Client: How does a binder grip a site where a hydrophobic patch and an exposed strand edge lie among charged side chains? The target is F420-non-reducing hydrogenase vhc iron-sulfur subunit D from Methanococcus voltae.

Target sequence: MAENWEPKIVGFCCNWCTYGGADTAGVGRMQYPPSIRIIRVMCSGRIEPSFILKAFKEGADGVFIGGCHPGDCHYDAGNYKWQRRVMMLYDMLDELGIEKERVMHEWISASEGEKFQIAMNDIYDKIKAMGPCTLKENTGKIDE

Starting minibinder, 71 residues: DELSEEIREIVRIIVEMIKKGEEVVEVEITNPNGNKVYIPVEELMPKIKGMSEEEKEEFMIEEFRKIVEAN

Predicted structure:
Amino acid sequence: MAENWEPKIVGFCCNWCTYGGADTAGVGRMQYPPSIRIIRVMCSGRIEPSFILKAFKEGADGVFIGGCHPGDCHYDAGNYKWQRRVMMLYDMLDELGIEKERVMHEWISASEGEKFQIAMNDIYDKIKAMGPCTLKENTGKIDE
Amino acid sequence: DELSEEIREIVRIIVEMIKKGEEVVEVEITNPNGNKVYIPVEELMPKIKGMSEEEKEEFMIEEFRKIVEAN
């Protein structure tokens, strides 16, 4: 339907592990779509569902969350809290009419620049195929 | 314009994160020239101390615009 539409994708990435991978991709001239915006945070364990929902409310079509591998820079309780937050996030997405597939999560270390590039292209392709995100609360505001 | 709206969208997300106590370090966006631009949000934090949420938003939008236009 929106064939000339360009997906808006927001990435929340850990400063120490995942963003290091992004720097590696950028230095190596690894290409990924320019419509992806990266917000670097100090620790992925602090990325709350409300930030992800805010991104969608501001018009994002997809959200990427990049964190450190379990055991690299997070204690086990932090990883467990993230898993619990993901379940809460899915419930909140469902209430807003947002497909849970619009959120992608990957563990990416500083040495995995190729994995970061692959993840960026994967989410871009996935969101492009799904089409623009239409929020129940913003249906009359965004489209139609 | 399209760049201005993109900046407003990302700044609104960041201001919400800051309001909730999140440590936002940096934002990467691609300007219309195709160049990746890095906005050092943590360096801007001292400058917004004491501002209202609306003042923080407008300040950040202007600082983002300045940095993006310089690249």
């Amino acid at each position: 339907m929106a064939e000339n539409w360009e997906p808006k994708i927001v990435g929340f990435c850990c400063n120490w592990c995942t963003y290091g991978g992004a720097d590696t991709a950028g230095v190596g001239r690894m290409q990924y779509p320019p419509s992806i915006r990266i917000i670097r945070v100090m620790c992925s364990g602090r990325i709350e569902p409300s930030f992800i929902l805010k991104a969608f409310k501001e018009g994002a079509d997809g959200v990427f969350i990049g964190g450190c591998h379990p055991g690299d820079c997070h204690y086990d309780a932090g990883n467990y809290k993230w898993q619990r937050r993901v379940m809460m996030l899915y419930d909140m997405l469902d209430e807003l009419g947002i497909e849970k597939e619009r959120v992608m999560h990957e563990w990416i270390s500083a040495s995995e620049g190729e994995k970061f590039q692959i993840a960026m292209n994967d989410i871009y392709d996935k969101i492009k195929a799904m089409g623009p995100c239409t929020l129940k609360e913003n249906t009359g505001k965004i489209d139609e | 314009d399209e760049l201005s709206e993109e900046i407003r969208e990302i700044v609104r997300i960041i201001v919400e994160m800051i309001k909730k106590g999140e440590e936002v370090v940096e934002v990467e966006i691609t300007n219309p020239n195709g160049n990746k631009v890095y906005i050092p949000v943590e360096e801007l934090m001292p400058k917004i101390k004491g501002m209202s949420e609306e003042e923080k938003e407008e300040f950040m939008i202007e600082e983002f615009r300045k940095i993006v236009e310089a690249n």

Consultant: It lays a helix over the patch and pairs a strand with that edge. All structures and outcomes here are computed, and none comes from an assay. Each round modifies the best design so far and is compared with it. Substitutions are in the binder, and their contact partners belong to the target.

Client: Round 1 changes lysine 20 to asparagine, valine 24 to aspartate, glutamate 26 to tryptophan and glutamate 28 to methionine. The lysine touches Phe51, the valine grazes the target strand, and the glutamates engage Arg40 and Tyr32, respectively.

Consultant: This underperforms in silico. Strand pairing survives, but the Arg40 salt bridge and Tyr32 hydrogen bond disappear, perhaps outweighing the aspartate's new bridge to Arg46.

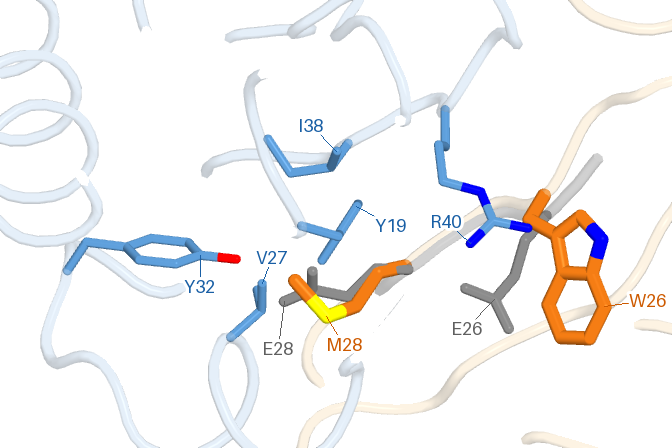
Glutamate 28 to methionine and glutamate 26 to tryptophan, old side chains gray and new orange, with target Tyr32, Ile38 and Arg40 in blue. The close-ups each come from a single predicted structure, whose polar contacts are dashed; the text goes by what most predictions agree on, which may be fewer bonds.

Client: Round 2 takes glutamate 6 to glutamine, glutamate 9 to histidine and isoleucine 29 to glutamine, all contacting Arg37, plus glutamate 22 to tryptophan, against Val41, Arg46 and Phe51.

Consultant: Predicted binding is about the same, so nothing is kept. Tryptophan reaches Ile47 and Glu48, possibly offsetting lost salt bridges to Lys8 and Arg37.

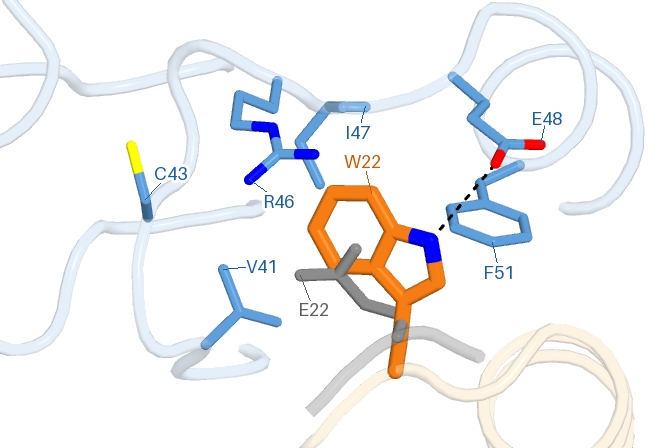
Glutamate 22 to tryptophan, with target Arg46, Ile47, Glu48 and Phe51.

Client: Round 3 changes methionine 17 to isoleucine, glutamate 22 to glutamine and valine 27 to tyrosine. The methionine spans Phe12, Ile39 and Phe51, and the valine meets Ile39.

Consultant: It is predicted to bind more weakly. Tyrosine adds contacts, but isoleucine loses Ile39 and glutamine loses Val41. A branched residue at 17 may lack the necessary reach.

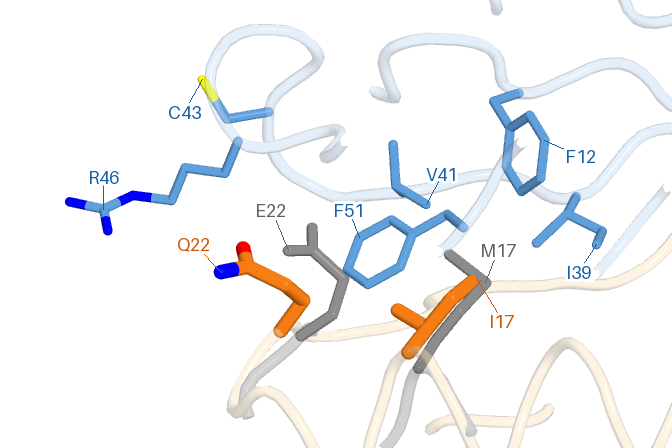
Glutamate 22 to glutamine and methionine 17 to isoleucine, with target Phe12, Ile39, Val41 and Phe51.

Client: Round 4 brings glutamate 6 to isoleucine, lysine 20 to histidine, valine 24 to isoleucine and lysine 36 to arginine. The glutamate pairs with Arg37, and the lysines touch Phe51 and Tyr32.

Consultant: This outperforms in silico, and all four carry forward. Arginine adds a hydrogen bond to the Tyr32 backbone, a plausible contributor, though its effect is not isolated. Isoleucine 6 still touches Arg37, without the salt bridge.

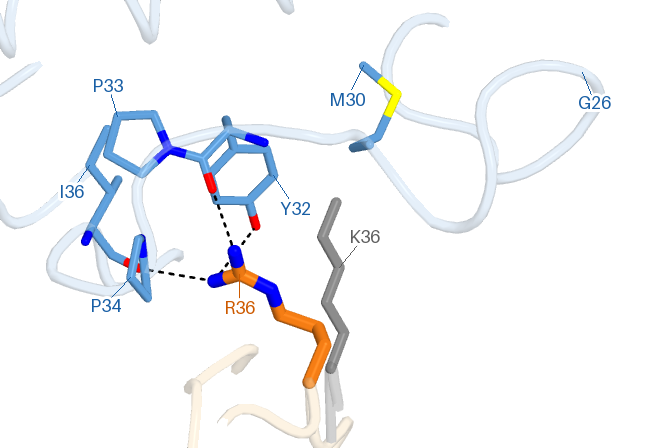
Lysine 36 to arginine, with target Met30, Tyr32 and Pro34.

Client: Round 5 changes glutamate 23 to isoleucine, glutamate 26 to valine, isoleucine 29 to glutamate and arginine 36 to tyrosine. Their partners include Met42, Arg40, Arg37 and Tyr32, respectively.

Consultant: The set is predicted to impair binding severely. The binder cannot be placed reliably, so contacts cannot explain the loss.

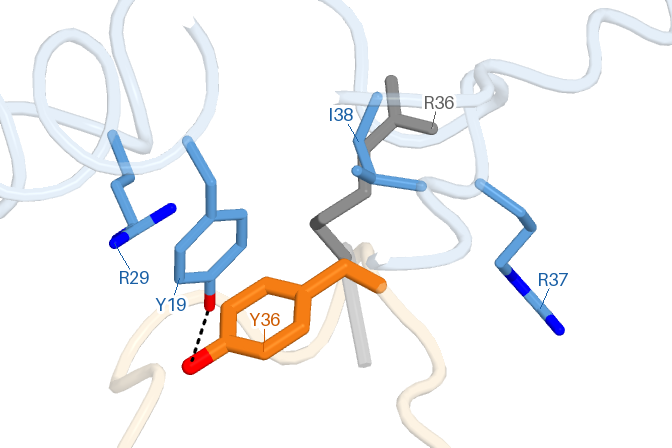
Arginine 36 to tyrosine, with the old binder overlaid on the new pose, and target Tyr19, Arg29, Arg37 and Ile38.

Client: Round 6 has histidine 20 to glutamate at Phe51, arginine 36 to phenylalanine at Tyr32, and tyrosine 38 to glutamine, where the ring grazes Tyr19.

Consultant: It underperforms in silico. Phenylalanine lies against Met30 and Tyr32, but its ring cannot donate arginine's hydrogen bond, which may contribute.

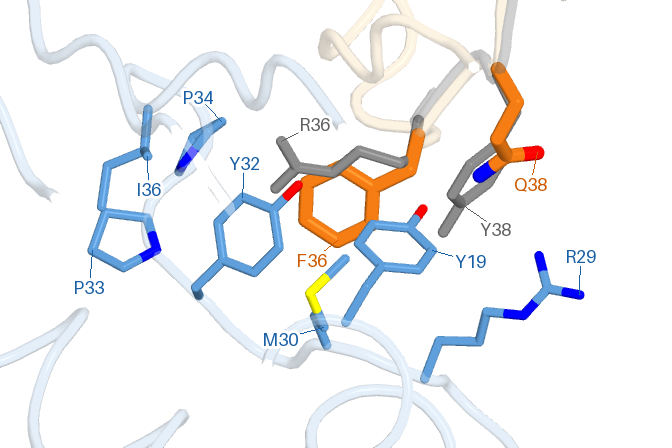
Arginine 36 to phenylalanine and tyrosine 38 to glutamine, with target Tyr19, Met30 and Tyr32.

Client: Round 7 takes glutamate 22 to methionine, against Val41 and Phe51, threonine 30 to isoleucine, against Pro34, and glutamate 54 to lysine, off the interface.

Consultant: Predicted binding holds level, and none is retained. Methionine adds contact with Arg46, while isoleucine simply preserves the Pro34 contact.

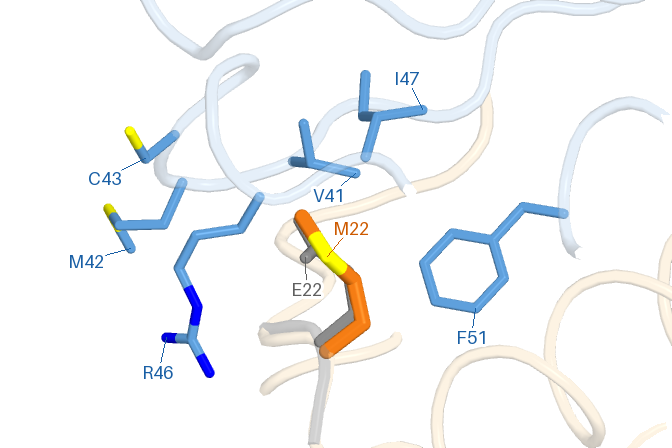
Glutamate 22 to methionine, with target Val41, Arg46 and Phe51.

Client: Round 8 combines glutamate 22 to methionine with glutamate 9 to glutamine and isoleucine 14 to valine. Binder Glu9 bridges to Lys8 and Arg37, and the isoleucine touches Ile39.

Consultant: There is no clear change in silico, so these are dropped. Glutamine hydrogen-bonds to Arg37 and the Glu58 backbone, perhaps compensating for the salt bridges. Valine still reaches Ile39.

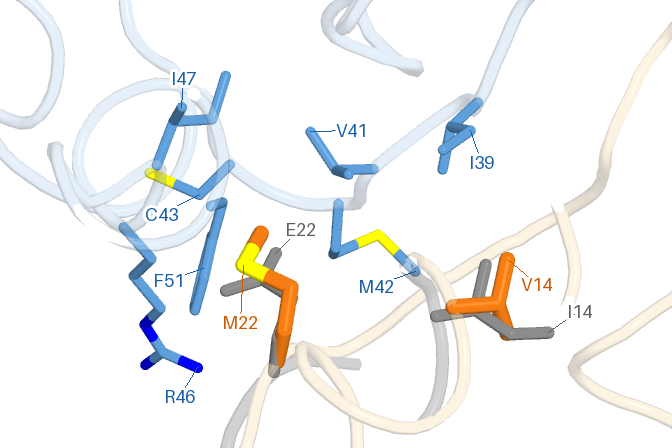
Glutamate 22 to methionine and isoleucine 14 to valine, with target Ile39, Arg46 and Phe51.

Client: Round 9 tries glutamate 22 to methionine with glutamate 2 to serine, off the interface, and isoleucine 6 to alanine, at Arg37.

Consultant: It is predicted to bind slightly more tightly and becomes the best design so far. Methionine meets Arg46, alanine largely releases Arg37, and binder Ile10 gains Val10. Earlier sets containing this methionine were neutral, so it cannot take sole credit.

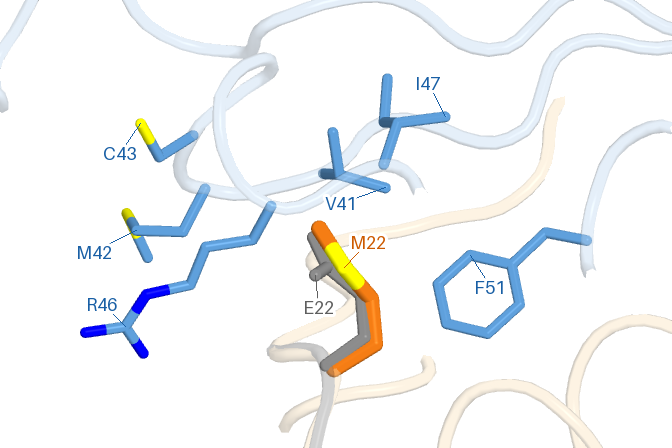
Glutamate 22 to methionine, with target Val41, Arg46 and Phe51.

Client: Round 10 changes leucine 3 to methionine, glutamate 9 to glutamine, isoleucine 14 to valine and glutamate 42 to glutamine. Position 3 has no steady partner, 9 contacts Lys8, Arg37 and Glu58, 14 touches Ile39, and 42 brushes Met42.

Consultant: These are predicted to improve binding slightly, and all stay. Glutamine 9 trades salt bridges for a bond to the Glu58 backbone, and binder Ile13 gains Ile39. Removing negative charge beside Glu58 might help, although round 8 showed no net benefit.

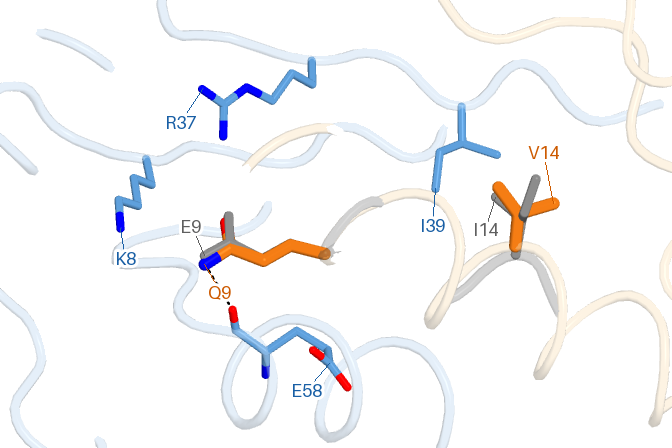
Glutamate 9 to glutamine and isoleucine 14 to valine, with target Lys8, Arg37, Ile39 and Glu58.

Client: Round 11 returns glutamine 9 to glutamate, beside Glu58, with isoleucine 29 to leucine, at Arg37, and glutamate 69 to alanine, off the interface.

Consultant: The prediction hardly moves, and the best design so far stands. The Lys8 and Arg37 salt bridges return, suggesting that position 9 has two comparable polar arrangements.

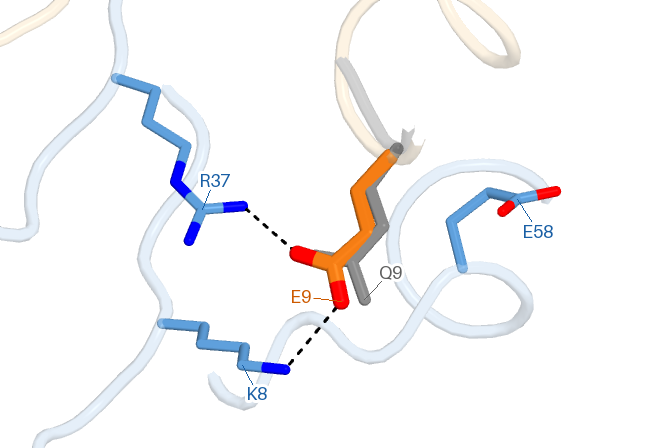
Glutamine 9 to glutamate, with target Lys8, Arg37 and Glu58.

Client: Round 12 changes glutamate 28 to histidine and arginine 36 to isoleucine, plus lysine 47 to glutamate and glycine 50 to lysine outside the interface. The first two originals hydrogen-bond to Tyr32, and the glutamate also pairs with Arg40.

Consultant: It ties in silico and is not adopted. Those polar links vanish, but histidine touches Thr18 and Ile38 while isoleucine stays against Tyr32. Packing may compensate.

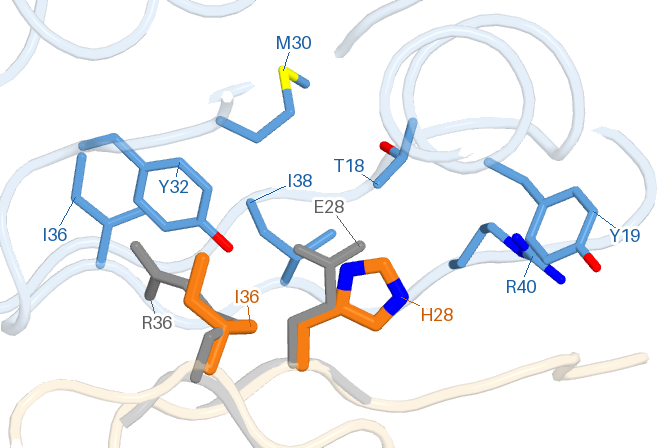
Glutamate 28 to histidine and arginine 36 to isoleucine, with target Thr18, Tyr32, Ile38 and Arg40.

Client: Round 13 takes isoleucine 13 to histidine and methionine 17 to tyrosine, both on Phe12 and Ile39, glutamate 23 to tryptophan, at Met42, and glutamate 28 to valine, at Tyr32 and Arg40.

Consultant: This is predicted to bind far more weakly. Tyrosine keeps the methionine's partners, but histidine loses Phe12 and Ile39, and valine loses Tyr32 and Arg40. Poorer hydrophobic coverage and lost polar links may both matter.

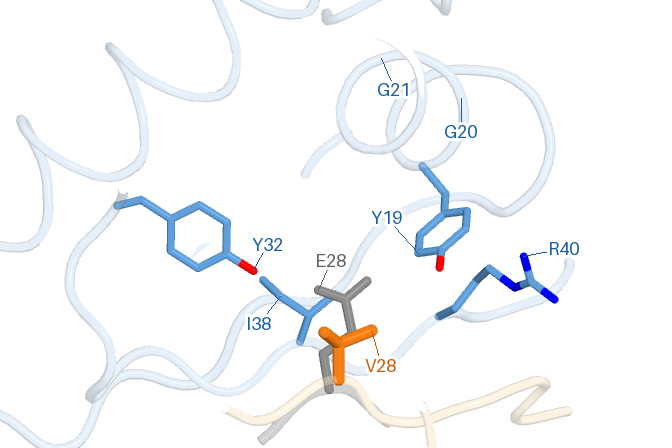
Glutamate 28 to valine, with target Tyr32, Ile38 and Arg40.

Client: Round 14 has alanine 6 to tryptophan near Arg37, glutamate 16 to aspartate at Lys54, methionine 17 to glutamate on the hydrophobic patch, and glutamate 28 to leucine at Tyr32 and Arg40.

Consultant: It underperforms heavily in silico. Glutamate 17 loses Ile39 and puts a charge against Phe12 and Phe51, where shedding water is probably costly. Leucine also forfeits the side-chain bonds at 28.

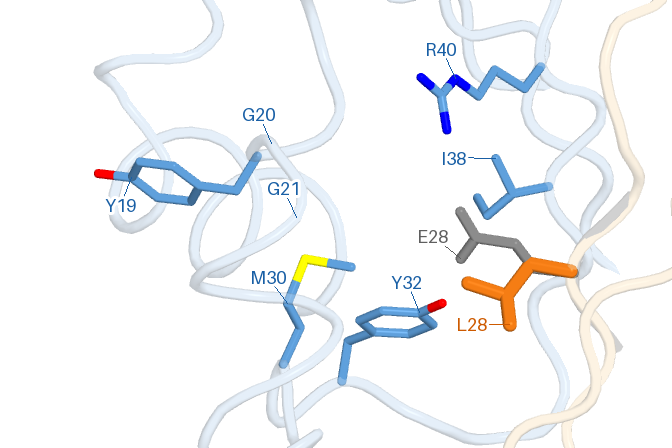
Glutamate 28 to leucine, with target Tyr32, Ile38 and Arg40.

Client: Round 15 revisits glutamate 28 to histidine, with lysine 47 to glutamate and lysine 49 to arginine. Neither lysine has a steady partner.

Consultant: Predicted binding is essentially unchanged, and nothing carries forward. Histidine keeps the Ile38 backbone bond and rests against Arg40, so this salt bridge appears replaceable.

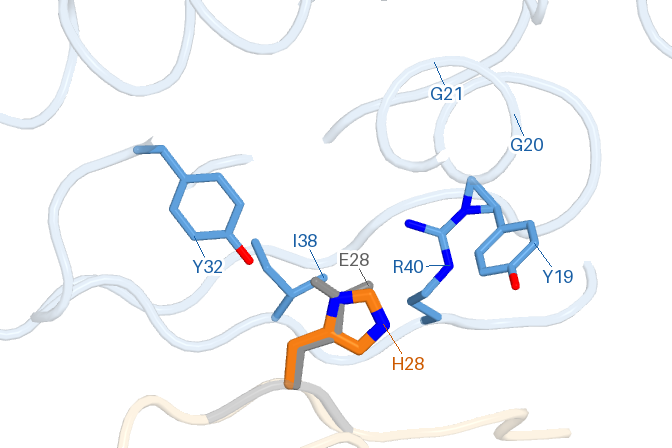
Glutamate 28 to histidine, with target Tyr32, Ile38 and Arg40.

Client: Round 16 changes glutamine 9 to arginine at Glu58, methionine 17 to valine on the patch, glutamate 26 to histidine at Arg40, and tyrosine 38 to histidine near Arg29.

Consultant: Together they are predicted to impair binding. Valine retains only Phe51, and a hydrogen bond replaces position 26's salt bridge. Insufficient reach at 17 is again a plausible cause.

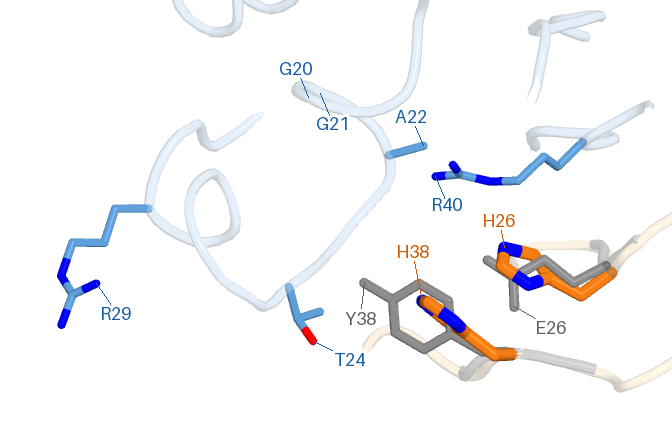
Glutamate 26 to histidine and tyrosine 38 to histidine, with target Ala22, Thr24, Arg29 and Arg40.

Client: Round 17 takes isoleucine 10 to phenylalanine, on Val10 and Ile39, methionine 22 to tryptophan, on Val41, Arg46 and Phe51, glutamate 26 to tryptophan, at Arg40, and arginine 36 to tyrosine, at Tyr32.

Consultant: It is predicted to bind much more weakly. Tryptophan 22 adds Ser44 and Ile47, but phenylalanine loses Val10 and position 26 loses its salt bridge. The combined bulk may disturb the fit.

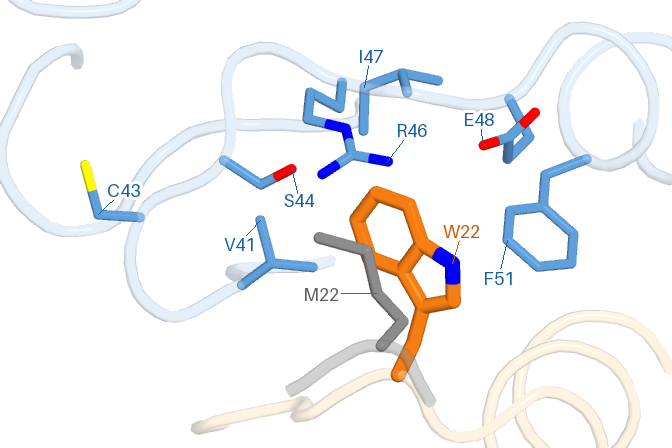
Methionine 22 to tryptophan, with target Val41, Ser44, Arg46, Ile47 and Phe51.

Client: Which design is best overall?

Consultant: The one from round 10, which also inherits rounds 4 and 9. It is predicted to bind far more tightly than the start, with a confidently modelled interface.

Final sequence: DSMSEAIRQIVRIVVEMIKHGMEIVEVEITNPNGNRVYIPVQELMPKIKGMSEEEKEEFMIEEFRKIVEAN

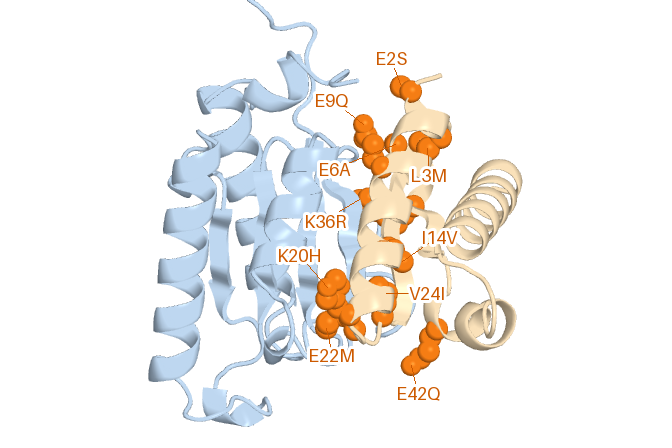
The final complex, target pale blue and binder pale orange, with side chains that differ from the start as orange spheres.

Client: What does this target want from a binder?

Consultant: The predictions favor aliphatic residues at binder positions 10, 13 and 14, covering target Val10, Phe12 and Ile39, and a long, flexible methionine at 17 that extends to Phe51. Histidine 20 and methionine 22 also fit against that ring.

Along the binder strand, they favor backbone pairing from positions 25, 26 and 28 to target Arg40 and Ile38, with glutamate at 26 and glutamate or histidine at 28. Arginine at 36 suits target Tyr32, though isoleucine appears tolerated, and position 9 accepts glutamine or glutamate.

They disfavor sets that shorten or charge position 17, put histidine at 13, remove glutamate 26, make 28 purely hydrophobic or add several large aromatics at once. Because the substitutions come in groups, each preference remains an inference.